Our target is a response regulator from Paraburkholderia, or possibly one domain of it. The site is a helical surface, largely nonpolar, with a few polar and charged side chains.

The target sequence: MAPGYSKLSVYVIEDSAIVLRQLVALIESSGLAKVVGMSDDATAAVGEILLLTPDVVLVDIHLRVGSGLQVIVTLKAARCNAIKIVLTNHSLPAVRRAATAAGADHFFDKTSEISSAIDTINTLARQRSGGLWVGSRGERNT

We start from this 71-residue minibinder: NDAEIMLEIAIEALELLFESFVRRIRKILSRGNSRRSRRRIRRTARLYAKIFEGLLEMIIEYLEEIEEEEQ

Here is the predicted structure of the unmutated complex.
Amino acid sequence: MAPGYSKLSVYVIEDSAIVLRQLVALIESSGLAKVVGMSDDATAAVGEILLLTPDVVLVDIHLRVGSGLQVIVTLKAARCNAIKIVLTNHSLPAVRRAATAAGADHFFDKTSEISSAIDTINTLARQRSGGLWVGSRGERNT
Amino acid sequence: NDAEIMLEIAIEALELLFESFVRRIRKILSRGNSRRSRRRIRRTARLYAKIFEGLLEMIIEYLEEIEEEEQ
């Protein structure tokens, strides 16, 4: 155990308060990741992500305000280094292709793949602790 | 066709980014109009201008992709 390592920071964008609370609990269960912010609103999320510079953004496609695709495209334009993980009930092939083109690093179906999304976050958190972190490329924001 | 979808998403992202900018400026000003607040506004504006430029560049790329597929 190496004291002093910071936890993997995760920002969560989800319009269901119940699902959001579940995701926070699952993400933080390992003790290696921490949710640093959350929103159900694409406009609010973009502003907060640019300020907080999280390591990971976990985002649903359909939101109360705007779309997760709009968030991902904007973060790509911003050259944001966060790893972008889509978790959505809308996993049609066209939606998956659009998410990939927008800059998503991973895509998971919320109905059947929540555990896979959490496993991905845990793997990233362990890589950070072990010094194997590569991020989504680029440097931290100054 | 995928480029057409991405073009629409990028256009919508411009609206979202503008709203995000305005919300941040208003939040800074809600604490008062100090020299520090104005410095933060200037820094925020420079950041958002760079992101707007990035979105516009992506829009141009999607348009070029559409024209190439039509040829």
């Amino acid at each position: 155990m190496a004291p002093g390592y910071s936890k993997l920071s995760v920002y969560v964008i989800e319009d269901s308060a119940i699902v959001l609370r579940q995701l926070v609990a699952l993400i933080e269960s390992s003790g290696l990741a921490k949710v640093v912010g959350m929103s159900d609103d694409a406009t609010a999320a973009v502003g907060e992500i640019l300020l907080l510079t999280p390591d990971v953004v976990l985002v649903d496609i359909h939101l109360r305000v705007g779309s997760g695709l709009q968030v991902i495209v904007t973060l790509k334009a911003a050259r944001c280094n966060a790893i972008k993980i889509v978790l959505t009930n809308h996993s049609l092939p066209a939606v998956r292709r659009a998410a990939t083109a927008a800059g998503a690093d991973h895509f998971f179906d919320k109905t059947s793949e929540i555990s896979s999304a959490i496993d991905t976050i845990n793997t990233l958190a362990r890589q950070r602790s072990g010094g194997l972190w590569v991020g989504s490329r680029g440097e931290r924001n100054t | 066709n995928d480029a057409e979808i991405m073009l629409e998403i990028a256009i919508e992202a411009l609206e979202l980014l503008f709203e995000s900018f305005v919300r941040r400026i208003r939040k800074i000003l809600s604490r008062g109009n100090s020299r520090r607040s104005r410095r933060r506004i200037r820094r925020t504006a420079r950041l958002y201008a760079k992101i707007f430029e990035g979105l516009l560049e992506m829009i141009i790329e999607y348009l070029e992709e559409i024209e190439e597929e039509e040829q």

The binder's first helix runs past target R97, A98, V73, Q70 and T43, and its second lies along target L50, A77 and A78. Nothing here is measured in a lab: the structures and the verdict on every change are computed. Each variant is built on the best design so far, the parent sequence, and compared with it. Substitutions are always in the binder.

We begin with S20→A/R24→Y. S20 hydrogen-bonds to the backbone of target G47, and R24 grazes target G47, L50 and L51. In the prediction, this variant behaves as a severely compromised binder. A20 only brushes target T43, Y24 finds no steady partner, and binder R23 loses its salt bridge to target D41. The second helix sheds contacts too, so the pose may have shifted, though we cannot say which substitution is responsible.

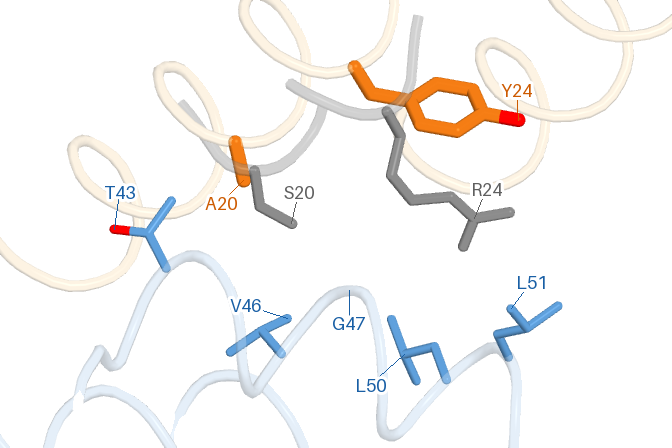
S20→A/R24→Y beside target T43, G47 and L51, with old side chains gray, new ones orange and target residues blue. These views use one predicted model apiece and draw its polar contacts as dashes; the text follows the consensus of the predictions, so the two can differ.

Next is D2→Y/E19→V/S20→A/I51→L. D2 forms a salt bridge with target R97, E19 rests on target T43, S20 bonds to target G47, and I51 sits against target L50, A77 and A78. The result is predicted to bind far more loosely than the parent sequence. No reliable pose emerges; disturbing both helices at once may be too much.

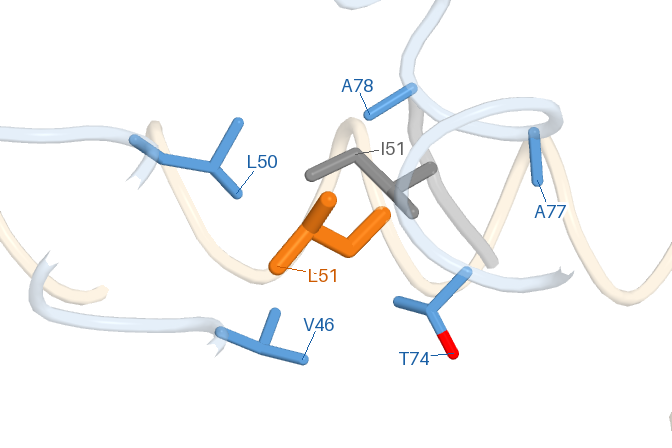
I51→L with target L50, A77 and A78.

In L16→V/G54→P, the leucine spans target A42, T43, V46 and Q70, while the glycine just reaches target A77. The change seems to hurt predicted binding badly. V16 keeps only target A42 and Q70, and P54 leans on target A77. A shorter side chain covers less surface and proline tends to distort a helix, so either could be the cause.

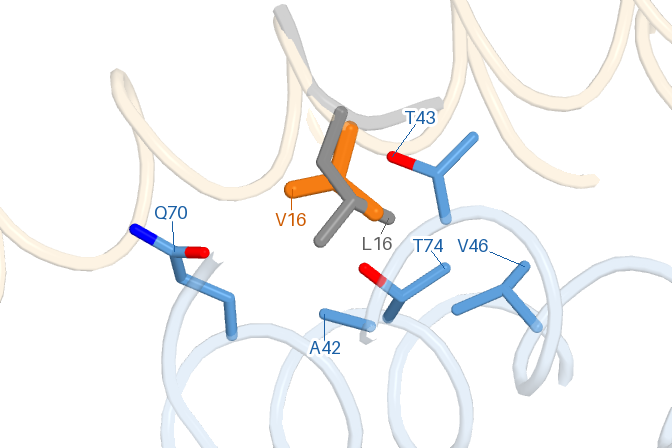
L16→V with target A42, T43, V46 and Q70.

Now take A13→K/E19→Q/R23→K/L55→A. A13 lies lightly against target Q70, V73 and T74, E19 and R23 meet target T43, R23 also pairs with target D41, and L55 covers target V73 and A77. This variant is modelled as a far worse binder than the parent sequence. Its placement is uncertain. Plausibly, lysine crowds the space at 13 while alanine leaves a gap at 55.

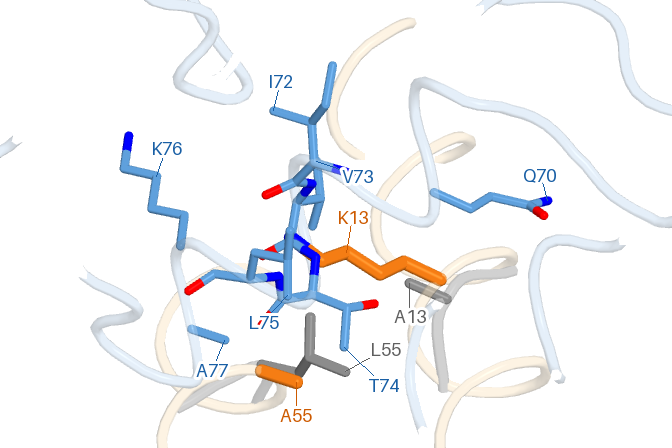
A13→K and L55→A laid onto the parent's pose, near target Q70, V73, T74 and A77.

Then comes M6→F/E12→Q/R24→P/G54→E. M6 lies across target A98, A101 and A102, E12 hydrogen-bonds to target Q70, and R24 and G54 skim the target around L51 and A77, respectively. Predicted affinity falls sharply, and there is no trustworthy pose to inspect. Proline inside the first helix is one suspect among four.

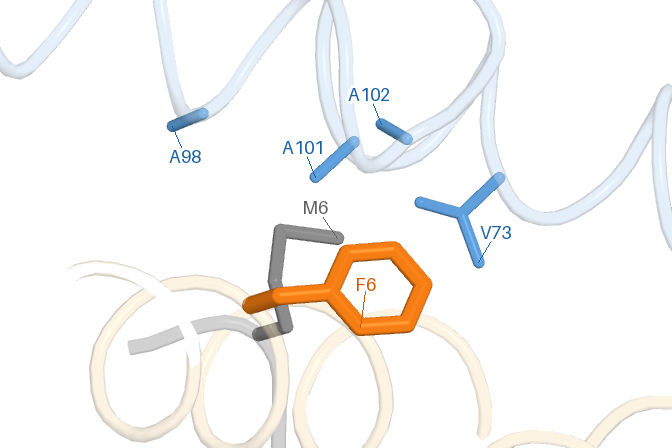
M6→F with target A98, A101 and A102.

E12→L/R24→H replaces that same partner of target Q70 and the arginine near target L51. The computed binding outlook is negative. L12 still touches target Q70, with a hydrogen bond now involving backbone, and H24 has no lasting contact. Leucine's side chain cannot accept a hydrogen bond as glutamate's does, which may be part of the cost.

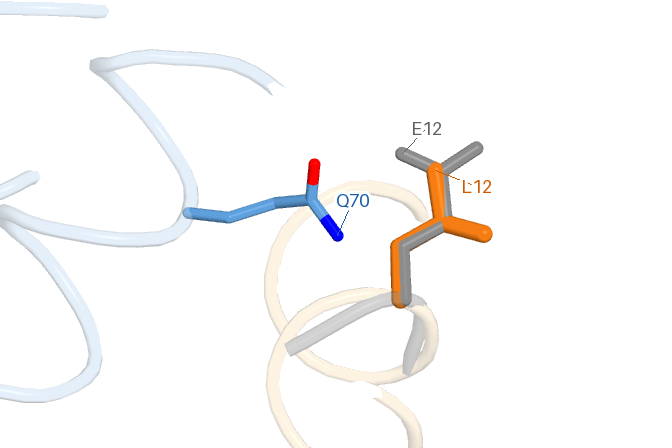
E12→L beside target Q70.

Consider E19→R/S20→A/R23→Q/A49→G. E19 and R23 contact target T43, R23 bridges to target D41, S20 bonds to target G47, and A49 has no steady target contact. In the prediction, this variant behaves as an improved binder, and it becomes the parent sequence. A20 settles against target V46, R19 and Q23 only graze target T43, with Q23 also near target A44, and G49 stays out of contact. Alanine suits both a helix and a nonpolar neighbor, but S20→A also appeared in two much poorer variants, so the credit belongs to the set. The old hydrogen bond and salt bridge appear dispensable here.

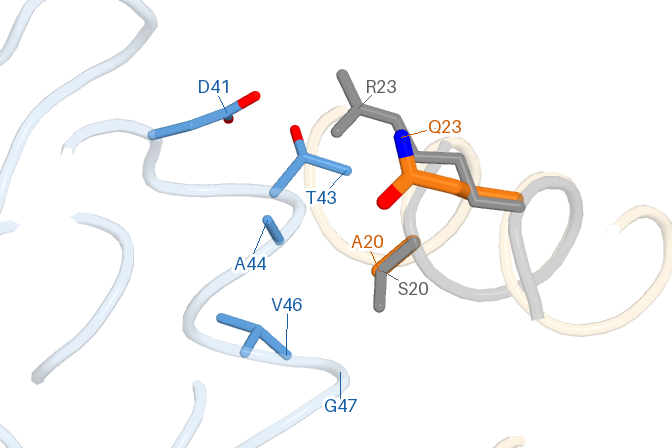
S20→A and R23→Q with target D41, T43, V46 and G47.

We turn to I9→V/E12→S/L17→S/R24→M. I9 lies on target L69 and V73, E12 bonds to target Q70, L17 brushes target V46 and T74, and R24 now rests on target L51. The result is expected to bind more loosely than the parent sequence. V9 keeps both partners and S17 still skims target T74, but S12 loses the hydrogen bond and M24 leaves the surface. Those two losses may outweigh some new packing by the second helix.

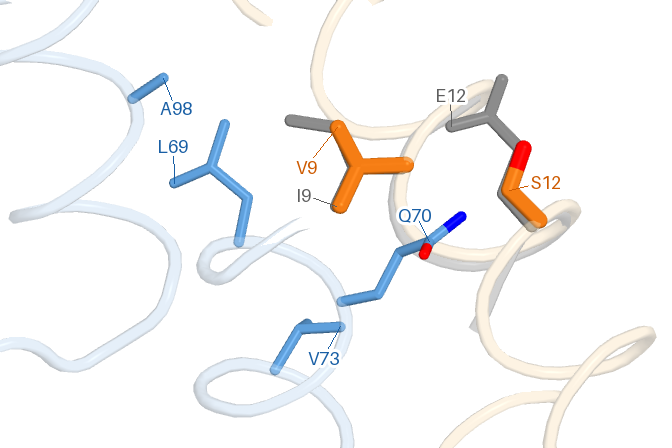
I9→V and E12→S with target L69, Q70 and V73.

In A10→V/E12→K/Q23→M/Y48→V, A10 sits at the edge of target V73, E12 bonds to target Q70, Q23 skims target T43 and A44, and Y48 lies against target L50. The change seems to hurt predicted binding. V10 and M23 remain marginal, K12 touches target Q70 without the bond, and V48 no longer reaches the target. Losing the bond and the aromatic cover on target L50 is a reasonable explanation.

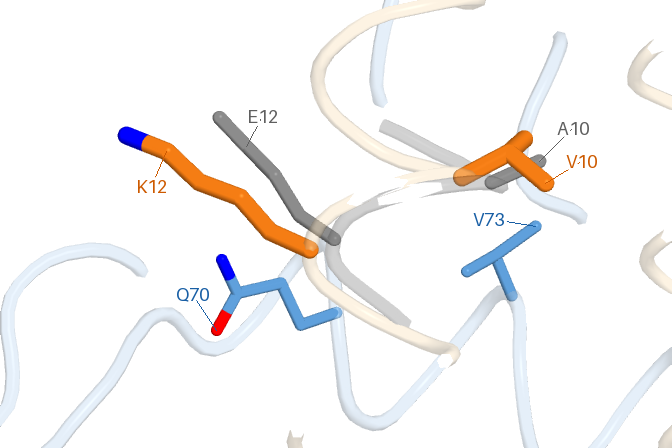
E12→K and A10→V beside target Q70 and V73.

Next we have R19→M/L47→V/I51→A/L55→G. R19 and L47 make glancing contact with target T43 and L50, respectively; I51 covers target L50, A77 and A78, and L55 adjoins target A77. This variant is modelled as a much worse binder than the parent sequence, with no dependable pose. Shrinking three side chains probably strips the second helix of its nonpolar face.

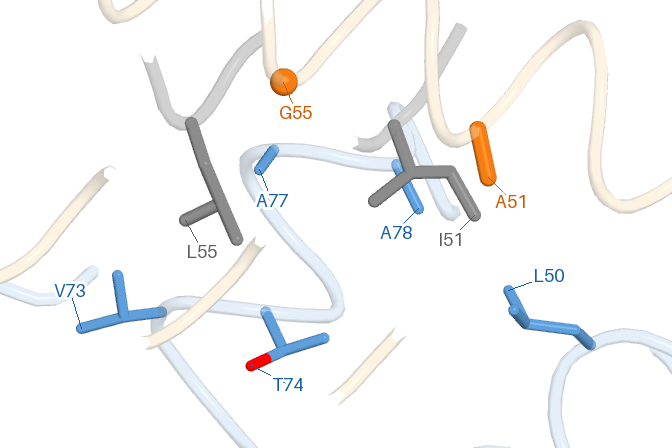
I51→A and L55→G with target L50, V73, A77 and A78.

I9→S/Q23→Y changes the isoleucine on target L69 and V73 and the glutamine near target T43 and A44. Predicted affinity worsens greatly, and the binder cannot be placed with confidence. A small polar serine would cover that nonpolar patch poorly, although the tyrosine may contribute.

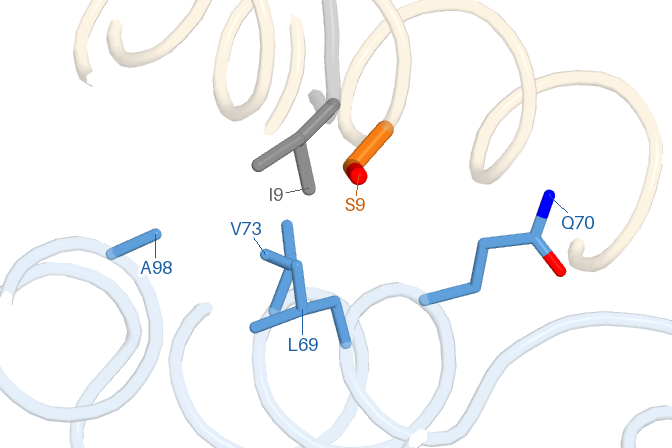
I9→S with target L69, Q70 and V73.

Now D2→N/L16→H/G54→V/L55→F. In this parent, D2 only grazes target R97, L16 rests on target A42 and V46, and G54 and L55 flank target A77. The computed binding outlook is strongly negative. Without a credible pose, we can only suggest that histidine is too polar for position 16, or that the extra bulk at 54 and 55 fits badly.

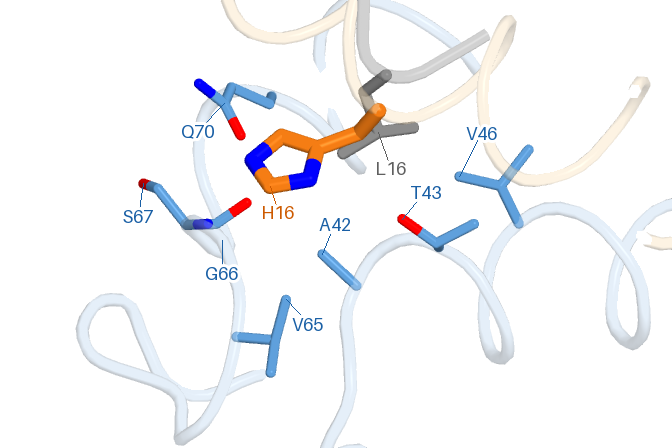
L16→H laid onto the parent's pose, near target A42, V46 and Q70.

With I9→D/L17→I, we revisit the contact with target L69 and V73, along with a leucine that brushes target V46 and T74. In the prediction, this variant behaves as a badly compromised binder, and its pose is unresolved. The swap at 17 is conservative, so the likelier cause is aspartate's charge against a nonpolar surface.

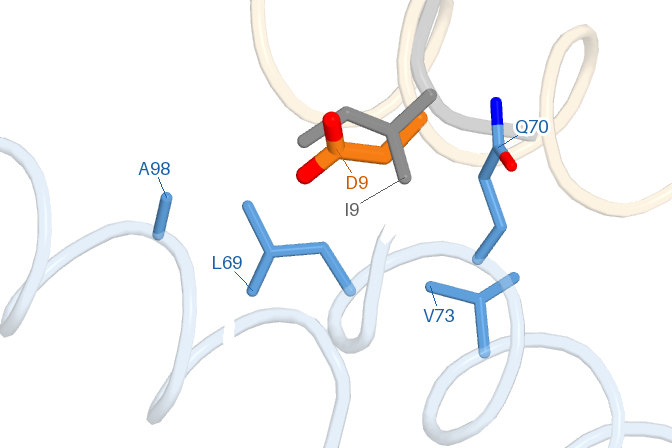
I9→D laid onto the parent's pose, near target L69, Q70 and V73.

Take A10→T/K50→R. A10 just touches target V73, and K50 has no steady target contact. The result is predicted to bind more tightly than the parent sequence, and we carry both substitutions forward. T10 still only grazes target V73, and R50 remains out of contact. Binder L55 regains target V73 while binder A13 loses target Q70, but these contacts do not really explain the gain.

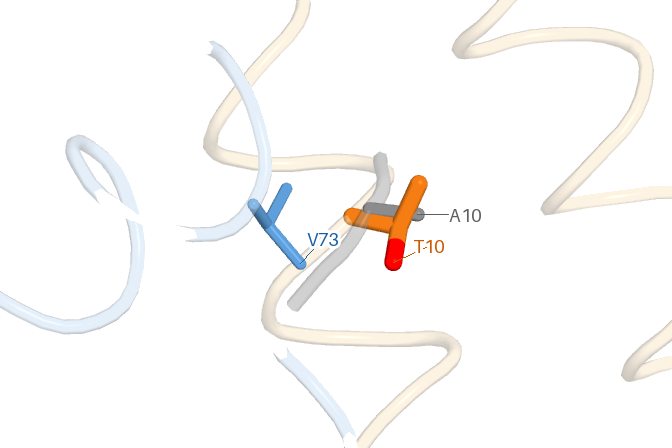
A10→T beside target V73.

Then there is I9→L/R19→Y/A20→P/L55→E. I9 now lies on target L69 and Q70, R19 and A20 hover near target T43, with A20 also near target V46 and G47, and L55 covers target V73 and A77. The change seems to hurt predicted binding severely, leaving no convincing pose. A helical proline and a charge on a nonpolar patch are both plausible causes, so we learn little about leucine at 9.

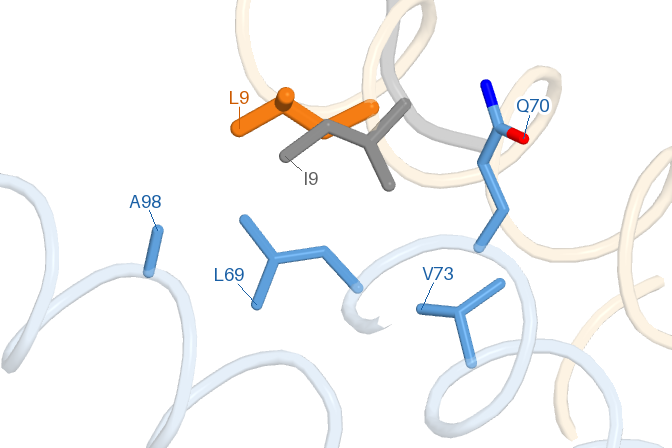
I9→L laid onto the parent's pose, near target L69, Q70 and V73.

T10→W/E12→N alters the light contact with target V73 and the hydrogen bond to target Q70. This variant is modelled as a far worse binder than the parent sequence. W10 presses on target V73, but N12 touches target Q70 without bonding, and binder I9 loses its contact there. Asparagine may be too short for the bond, or tryptophan may push the helix out of position.

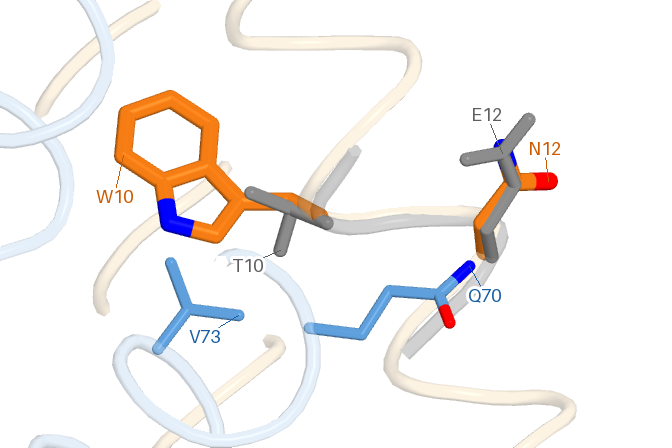
E12→N and T10→W beside target Q70 and V73.

I51→L/L55→I exchanges two isomers: I51 on target L50, A77 and A78, and L55 on target V73 and A77. Predicted affinity drops steeply. L51 retains only target A78, I55 merely skims target T74 and A77, and the bond from binder E12 to target Q70 disappears. Size and hydrophobicity are unchanged, so where these side chains branch seems to matter.

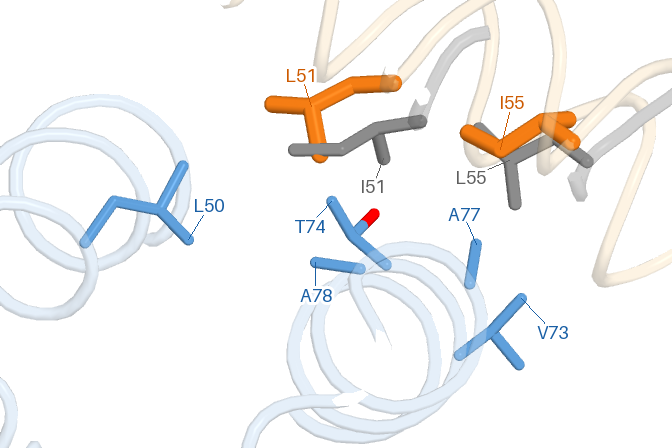
I51→L/L55→I with target L50, V73, A77 and A78.

In D2→W/I5→W/G54→F/L55→F, D2 again has its salt bridge to target R97, I5 and G54 brush target A98 and A77, respectively, and L55 covers target V73 and A77. The computed binding outlook is strongly negative. Yet the rings all find partners: W2 meets target R97 and A101, W5 target A94, V95 and A98, F54 target A77 and R79, and F55 target V73, T74 and A77. The lost salt bridge may matter, but the contacts alone do not account for so large a fall.

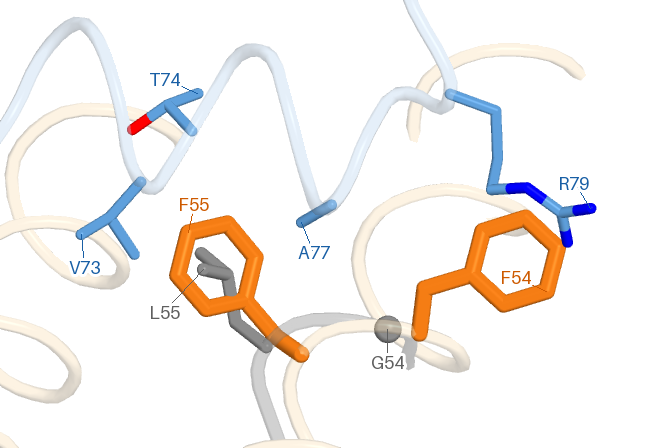
G54→F and L55→F with target V73, T74, A77 and R79.

The best design overall therefore carries A10→T/E19→R/S20→A/R23→Q/A49→G/K50→R. It is predicted to bind far better than the start, and its interface is modelled with confidence.

Its sequence: NDAEIMLEITIEALELLFRAFVQRIRKILSRGNSRRSRRRIRRTARLYGRIFEGLLEMIIEYLEEIEEEEQ

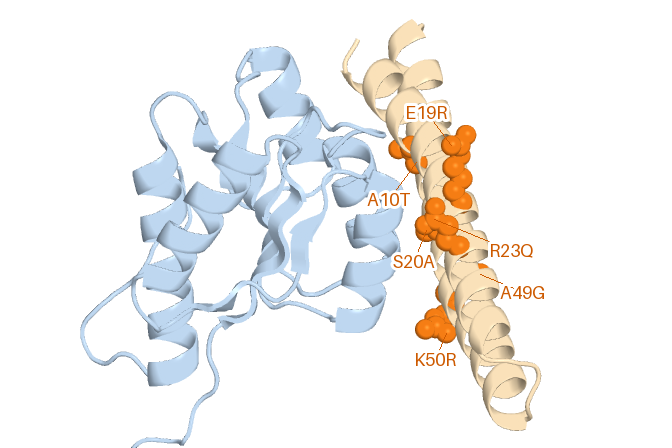
The final complex, with the target pale blue, the binder pale orange and the side chains that differ from the start as orange spheres.

So what does this target want? Every variant changes several residues, so the lessons for single positions are inferences. The predictions favor medium-sized nonpolar side chains on the first helix: M6 over target A98, A101 and A102, I9 against target L69 and Q70, and L16 over target A42, T43 and V46. On the second helix they favor Y48 on target L50, I51 across target L50, A77 and A78, L55 on target V73 and A77, and M58 beside target A77.

Around that core, they favor keeping D2 paired with target R97, E12 hydrogen-bonded to target Q70 and R24 against target L51. The room for change seems to lie at the margins, at binder positions 10, 19, 20 and 23, and off the interface at 49 and 50. The predictions argue against polar or charged residues at 9 and 16, a shrunken or charged 55, swapped branching at 51 and 55, prolines within the helices, and large aromatic rings added to this face, even when they touch more of the target.